# A nanobody against a bacterial gas vesicle protein

A leucine stands out from a helix of this bacterial gas vesicle protein, and the framework and loops of a designed nanobody gather around it. Valines lie beside it, and charged side chains border the resulting nonpolar patch. All structures and binding effects described here are computed predictions, and none is an experimental result.

Target sequence: MYTYAFFKSPKHPLQLTEGIAGDLAVIERGVLSALVEPDLEFENIQNDDTQLVQAVLTHDRVICDLFWQVTILPLRFGTQFLSYDRLIDHLSENHEKYLEKLNQLEGKAEYRLKLTPIELELPANPETNGSMKGRDYFQAKKQQYQARLDQQDQQQQELQQILSEIEQVYPNTKLKEGADGIDKLYLLIDKREEMTLYQHLNEWQNQYPHWEMGLGEALPPYHFV

Starting nanobody sequence: EVQLVESGGGLVQPGGSLRLSCAASGFTLSRFANSWVRQAPGKGLEWIGRISEDGSTDYNPSLKSLVTISRDNSKNTLYLQMNSLRAEDTATYYCATEIDVSDWPPLDYWGQGTTVTVSS

Computed backbone of the complex, before any changes:
Amino acid sequence: MYTYAFFKSPKHPLQLTEGIAGDLAVIERGVLSALVEPDLEFENIQNDDTQLVQAVLTHDRVICDLFWQVTILPLRFGTQFLSYDRLIDHLSENHEKYLEKLNQLEGKAEYRLKLTPIELELPANPETNGSMKGRDYFQAKKQQYQARLDQQDQQQQELQQILSEIEQVYPNTKLKEGADGIDKLYLLIDKREEMTLYQHLNEWQNQYPHWEMGLGEALPPYHFV
Amino acid sequence: EVQLVESGGGLVQPGGSLRLSCAASGFTLSRFANSWVRQAPGKGLEWIGRISEDGSTDYNPSLKSLVTISRDNSKNTLYLQMNSLRAEDTATYYCATEIDVSDWPPLDYWGQGTTVTVSS
């Protein structure tokens, strides 16, 4: 039983779209519900790179569509239960735990903050100036190299200060190093406070003009489950 | 169905301009970073540039003055504007999406490509 998310059973119908390979279904156990794709043959998808990519994208879309309708616990891509009965047992065994977690997540979204250093202009290369020769040329090259090292040290110090200031305002944070080596900070924020978040980012952007601060859209709480 | 479909390729004269489109279906482009990549006949892949989720762009330095990447979120479409085209810009042009879902390894999803030929 391929499973997308857990949520509180809504009082109104959900607008569901097609899943990875077929129809979605809702399984209820008390006040908890699970969004599932009962007819998905997931093992076949894992053996085909094109189907795997399409499945990951579809899983994320289904989670995002549901997130805008109800408070959810998003599940990892590839989460399966052996049967309907095993899923029902799981919901029953974890009933209070999942309700408590869903209450903590209500009204909140995950935001990804990407911190990218902006490279500063360094002193002009003496070769491009054409006025320096011999010993003066090598001294200018040494100064240019040292200026580059100093820039890197300053950027690292500023990164630690930025992270400290953000954590003081938003204690629910998770730092994750991305594949591109750029640090990504995940924030769990009440959606009603999104405007205040943008105001803080503008203030931090002004305080740290050598950093570009990119904020993604509101997302399901993938890192806070 | 999840798709990336490039269009707008064709024959163009040197010095001309061309705008390529990449229409996405089955997912939202702005959820991820998107890139343009090209491959000239008999050559390797050349990265052109990238637009991030927040709309910020980053370009291959050798192409920066000649190309512009944009995204129209209401049409779920990525664009590549190319100017001052030369014969060496003859290539197949691909759009790609960097799929970075939290607990899964990053994946690249590519379109089929559209061919641009720059010839007099």

Residues are numbered sequentially along each chain, not by an antibody numbering scheme. The leucine is target Leu57, which meets binder Val2 in the framework, Phe27 and Phe32 in the CDR1 loop, and Ile99 and Tyr109 in CDR3. Each variant is compared with the parent sequence, meaning the best design up to that point.

## Methionine in place of Ile99

Binder Ile99, in CDR3, rests against target Leu57. Methionine is similarly nonpolar but longer and unbranched. This variant is expected to be a weaker binder, so Ile99 stays.

No reliable bound arrangement emerges for the variant, which leaves its contacts unknown. One possibility is that the stiff, branched isoleucine holds a shape against the leucine that flexible methionine cannot maintain.

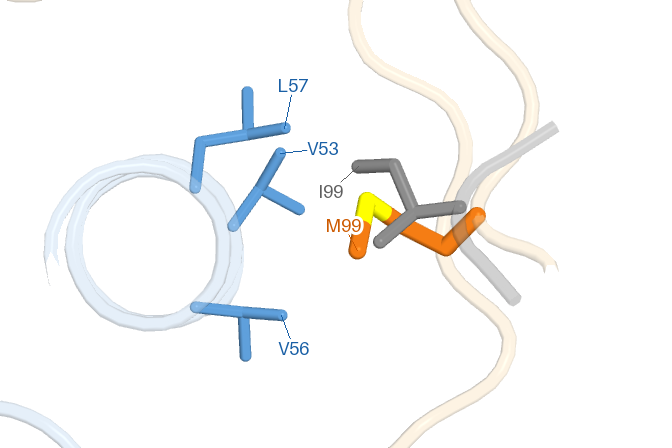
Methionine (orange) in place of binder Ile99 (gray), with target Val53, Val56 and Leu57 in blue. Here and below, any dashes link polar atoms that lie close in one sampled model; the description keeps to bonds found in a majority of the models.

## Tyrosine in place of Phe27

Binder Phe27 reaches target Leu57 from CDR1, and tyrosine adds a hydroxyl group to its ring. Predicted binding is stronger, and Tyr27 enters the parent sequence.

The new ring lies against Leu57 as the old one does, with no added contact to explain the gain. The hydroxyl may suit a partly exposed position while the ring continues to cover the leucine.

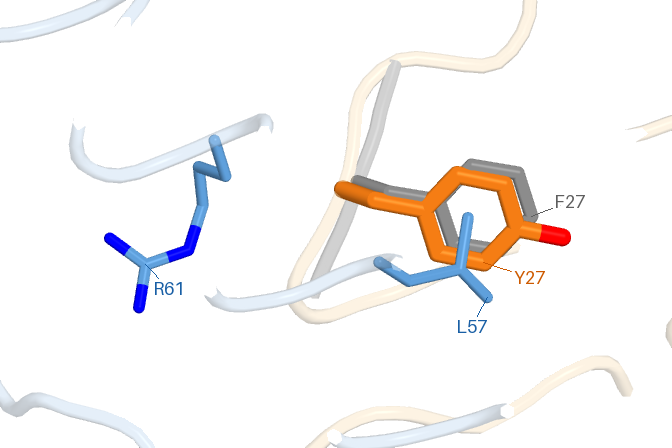
Tyrosine in place of binder Phe27, with target Leu57 and Arg61.

## Leucine in place of Val101

In CDR3, binder Val101 touches target Val56 and Asp60. Leucine extends the side chain by one carbon. Predicted binding is essentially unchanged, and the parent sequence keeps valine.

Despite its size, leucine only grazes those residues. Binder Ser102 trades its contact with target Tyr222 for a hydrogen bond to His223, binder Trp104 loses touch with target Val56, and a salt bridge from binder Glu53 to target Lys114 is lost. The extra bulk seems to rearrange the interface without improving the fit.

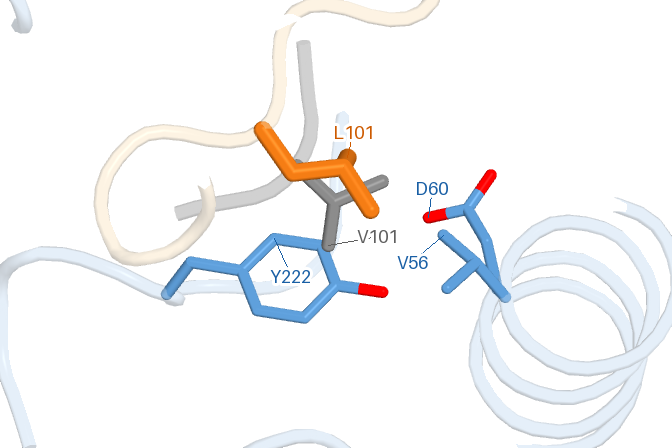
Leucine in place of binder Val101, with target Val56, Asp60 and Tyr222.

## Serine in place of Thr28

Binder Thr28, in CDR1, has no lasting contact with the target. Serine keeps its hydroxyl and drops its methyl group. The substitution is predicted to stabilize the complex and is carried forward.

Ser28 does not engage the target either. Elsewhere, binder Val101 shifts from target Val56 to Tyr222, and binder Trp104 gives up target Leu52. An indirect effect on loop shape is plausible, although these contacts do not establish a cause.

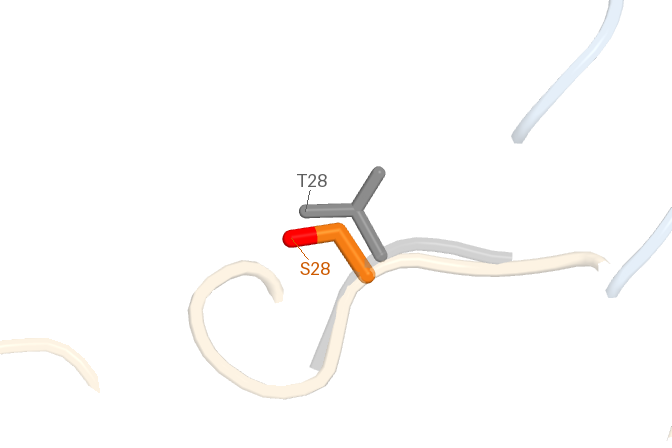
Serine in place of binder Thr28, with no target residue near enough to be shown.

## Isoleucine in place of Leu107

Binder Leu107, in CDR3, sits against target Val53 and Val56. Isoleucine has the same atoms but branches closer to the backbone. The variant is predicted to bind far worse, and leucine is retained.

Ile107 scarcely reaches either valine. The hydrogen bond from the backbone of binder Gly26 to target Arg61 disappears, as does the packing of binder Tyr109 against target Gln54. Binder Val101 and Trp104 regain target Val56 and Leu52, respectively, but this evidently does not compensate. Leucine's more distant branch probably places its methyl groups where the valines can meet them, so equal volume need not mean equal fit.

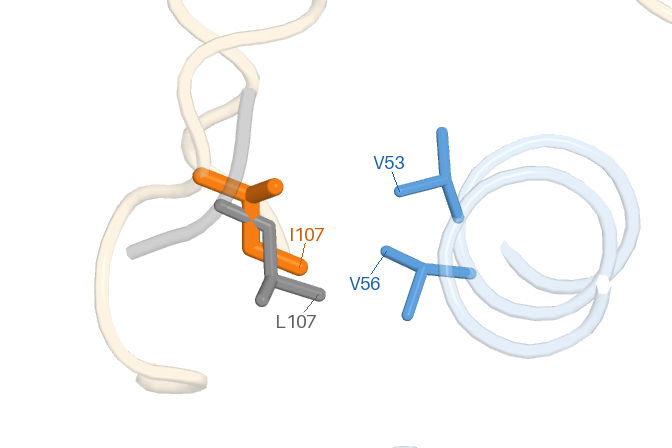
Isoleucine in place of binder Leu107, with target Val53 and Val56.

## Glutamate in place of Asp103

Binder Asp103, in CDR3, forms a salt bridge with Arg76 on a target loop. Glutamate carries the same charge one methylene group farther out. Predicted binding is reduced, so aspartate remains.

Glu103 preserves the salt bridge and also lies along the arginine. Binder Val101 loses target Tyr222, while binder Trp104 picks up target Leu52. Since the charge pairing survives, the cost may come from accommodating and ordering a longer, more flexible side chain.

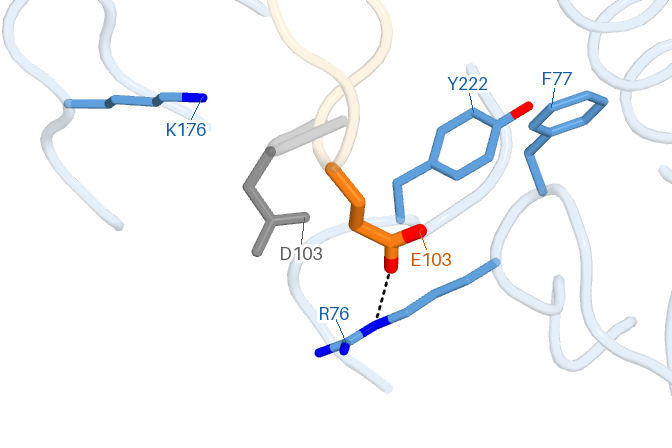
Glutamate in place of binder Asp103, with target Arg76, Phe77, Lys176 and Tyr222.

## Asparagine in place of Asp100

Binder Asp100, in CDR3, makes salt bridges with Arg112 and Lys184 on the target's strands. Asparagine has nearly the same shape but no charge. This variant is predicted to bind about as well as the parent sequence, which keeps Asp100.

Asn100 has no persistent target partner, while binder Ser52 in CDR2 gains a hydrogen bond to target Lys114. That bond may offset the loss. The salt bridges may also be worth less than they appear, because charged groups must shed water to pair.

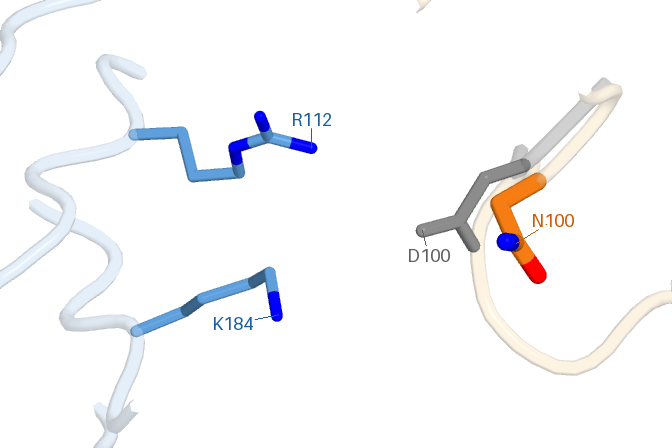
Asparagine in place of binder Asp100, with target Arg112 and Lys184.

## Threonine in place of Asp108

Near the end of CDR3, binder Asp108 only brushes target Val53. Threonine replaces its carboxylate with a hydroxyl and a methyl group. Predicted binding is improved, and Thr108 joins Tyr27 and Ser28 in the parent sequence.

Contact with Val53 stays marginal, and binder Ser52 gains the hydrogen bond to target Lys114. The benefit may come from removing a charge beside the nonpolar patch, or from a small adjustment in how the nanobody sits.

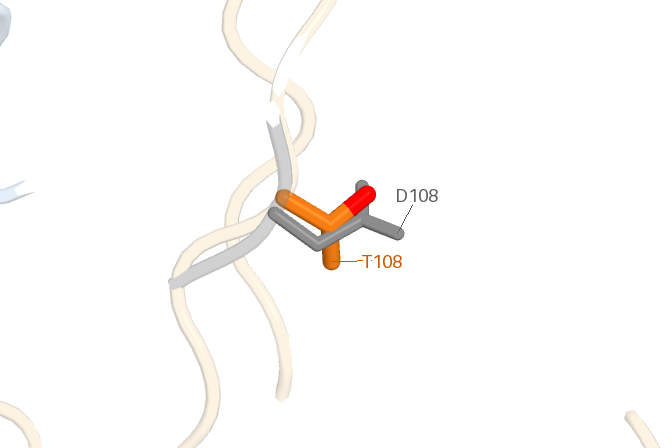
Threonine in place of binder Asp108, with no target residue close enough to appear.

## Tryptophan in place of Tyr109

Binder Tyr109, in CDR3, covers target Val53, Gln54 and Leu57 and forms a hydrogen bond with Gln54. Tryptophan offers a larger ring system without the hydroxyl. The substitution is predicted to destabilize the complex and is not kept.

Trp109 covers the same residues and extends to target Thr50, and binder Asp103 gains a salt bridge with target Lys176. The side-chain hydrogen bond to Gln54, however, is gone. A well-placed polar bond appears to matter more here than added surface.

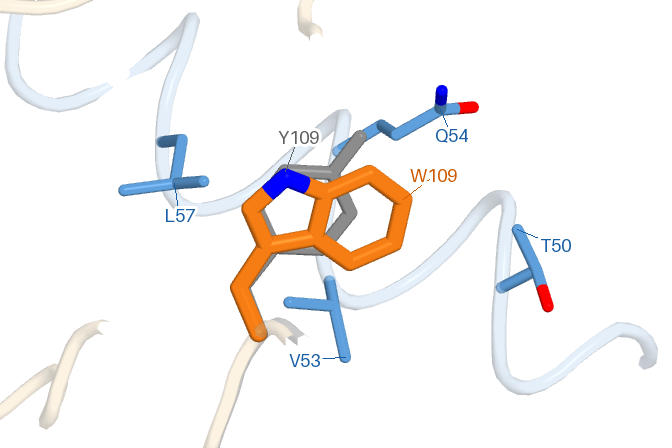
Tryptophan in place of binder Tyr109, with target Thr50, Val53, Gln54 and Leu57.

## Methionine in place of Thr108

Binder Thr108 makes only glancing contact with target Val53, and methionine supplies a longer, nonpolar side chain. The variant is expected to be neither a stronger nor a weaker binder, so threonine stays.

Met108 touches Val53 just as lightly, and the bond between binder Ser52 and target Lys114 is lost. That two dissimilar neutral residues fare alike suggests that the earlier gain owes more to removing aspartate than to this hydrogen bond.

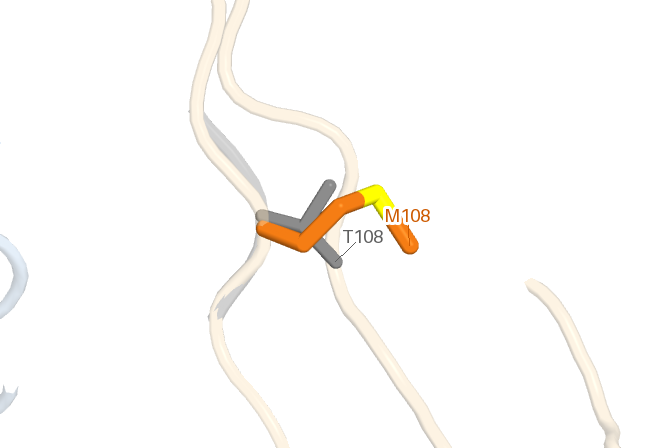
Methionine in place of binder Thr108, with no target residue within drawing range.

## Alanine in place of Ser30

Binder Ser30, in CDR1, donates a hydrogen bond to Glu217 on a target loop. Alanine removes the hydroxyl. Predicted binding is about the same, and Ser30 is retained.

Ala30 makes no consistent contact with the target, and nothing else shifts. The bond probably contributes little because water can satisfy the glutamate equally well.

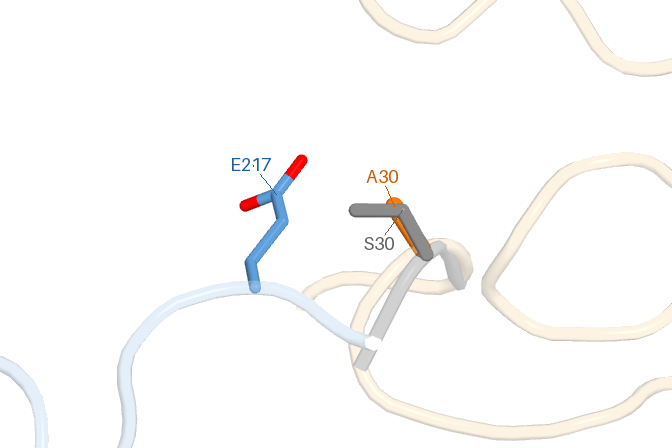
Alanine in place of binder Ser30, with target Glu217.

## Histidine in place of Arg31

Binder Arg31, also in CDR1, forms a salt bridge with target Asp60 and leans on Leu219. Histidine is shorter and mostly neutral. The substitution is predicted to leave the complex about as stable, and arginine stays.

His31 makes a hydrogen bond to Asp60 and touches target Cys64 and Leu219. Binder Phe32 and Asp54 gain contacts with target Asp60 and Leu215, respectively. Target Arg112 loses its salt bridges to binder Asp100 and Glu53, the latter turning to target Lys184, and binder Val2 loses its backbone hydrogen bond to target Gln54. These gains and losses apparently balance.

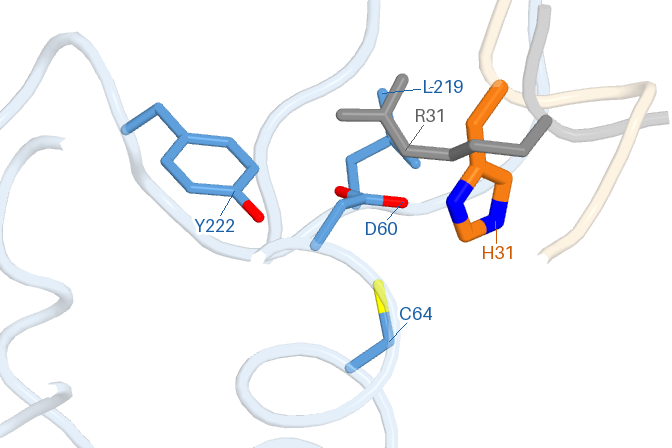
Histidine in place of binder Arg31, with target Asp60, Cys64, Leu219 and Tyr222.

## Serine in place of Asp100

Binder Asp100 still pairs with target Arg112 and Lys184 in the parent sequence. Serine is both neutral and smaller. Predicted binding is weaker, so aspartate is kept.

Ser100 finds no regular partner on the target. Binder Ser102 and Trp104 lose target Tyr222 and Val56, respectively, although Trp104 gains target Leu52 and binder Phe32 gains target Asp60. Asparagine gives up the same salt bridges at no evident cost, albeit before Thr108 is present, so charge alone is an unlikely explanation. A side chain of aspartate's size and shape may help support CDR3.

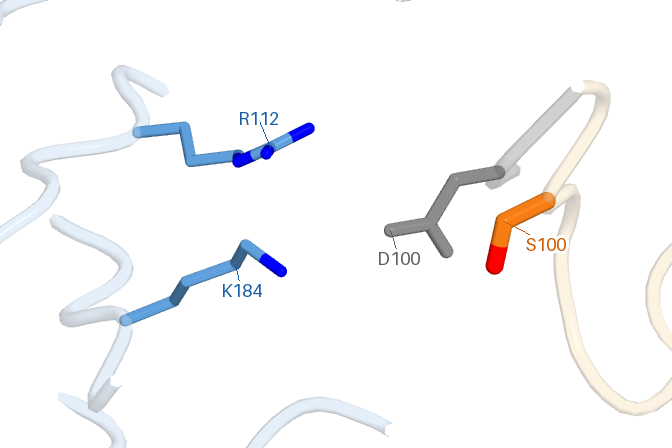
Serine in place of binder Asp100, with target Arg112 and Lys184.

## Glutamate in place of Asp103, with Thr108 present

This variant again lengthens binder Asp103, the salt-bridge partner of target Arg76, now in a parent sequence carrying Thr108. It is predicted to bind worse, and Asp103 stays.

As before, the salt bridge persists while binder Val101 loses target Tyr222. The recurrence supports the inference that the longer acid disturbs neighbouring CDR3 packing.

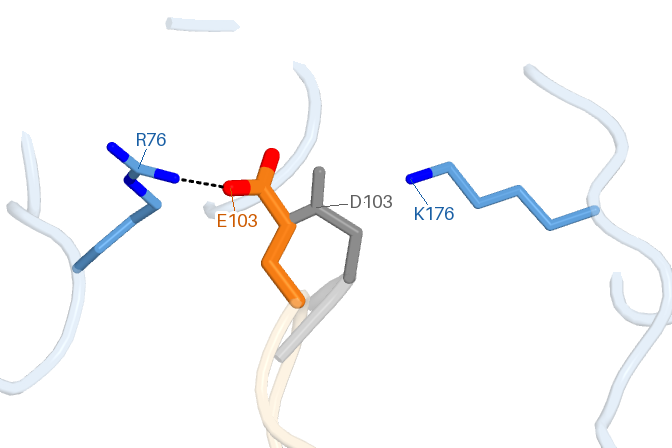
Glutamate in place of binder Asp103, with target Arg76 and Lys176.

## Tyr27, Ser28 and Thr108 together

The best design carries tyrosine in place of Phe27, serine in place of Thr28 and threonine in place of Asp108. It is expected to be a much stronger binder than the starting nanobody, and its interface is modelled with confidence.

Final nanobody sequence: EVQLVESGGGLVQPGGSLRLSCAASGYSLSRFANSWVRQAPGKGLEWIGRISEDGSTDYNPSLKSLVTISRDNSKNTLYLQMNSLRAEDTATYYCATEIDVSDWPPLTYWGQGTTVTVSS

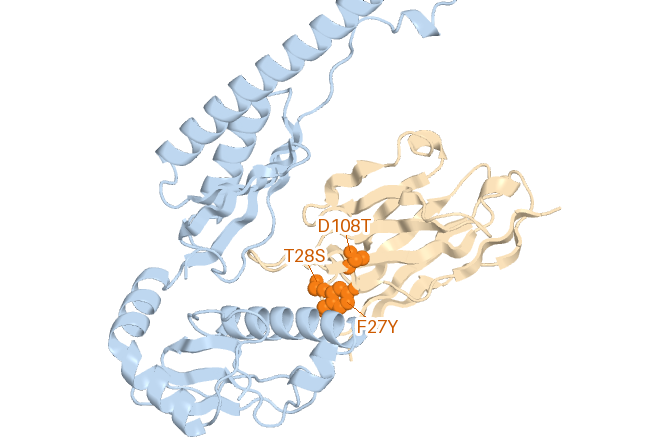
The whole final complex, with the target in pale blue, the binder in pale orange and the side chains that differ from the start as orange spheres.

## What this target wants from a binder

The predictions favor a close nonpolar fit over target Val53, Val56 and Leu57. On the binder, this means leucine at 107 above all, isoleucine at 99, and tyrosine at 27 and 109, the latter bonding to target Gln54. Binder Val2, Phe32 and Trp104 also cover this patch, though no variant tests them.

Around the patch, the predictions favor aspartate at binder position 103, facing target Arg76, and aspartate or the similarly shaped asparagine at 100. Positions with little direct contact matter too, with serine preferred at 28 and an uncharged residue at 108. Binder positions 30, 31 and 101 tolerate the substitutions tried.

The changes to avoid, by these predictions, are those that alter a fitted shape in CDR3: moving the branch at 107, removing it at 99, shrinking the side chain at 100, lengthening the acid at 103, or trading the hydroxyl at 109 for a larger ring.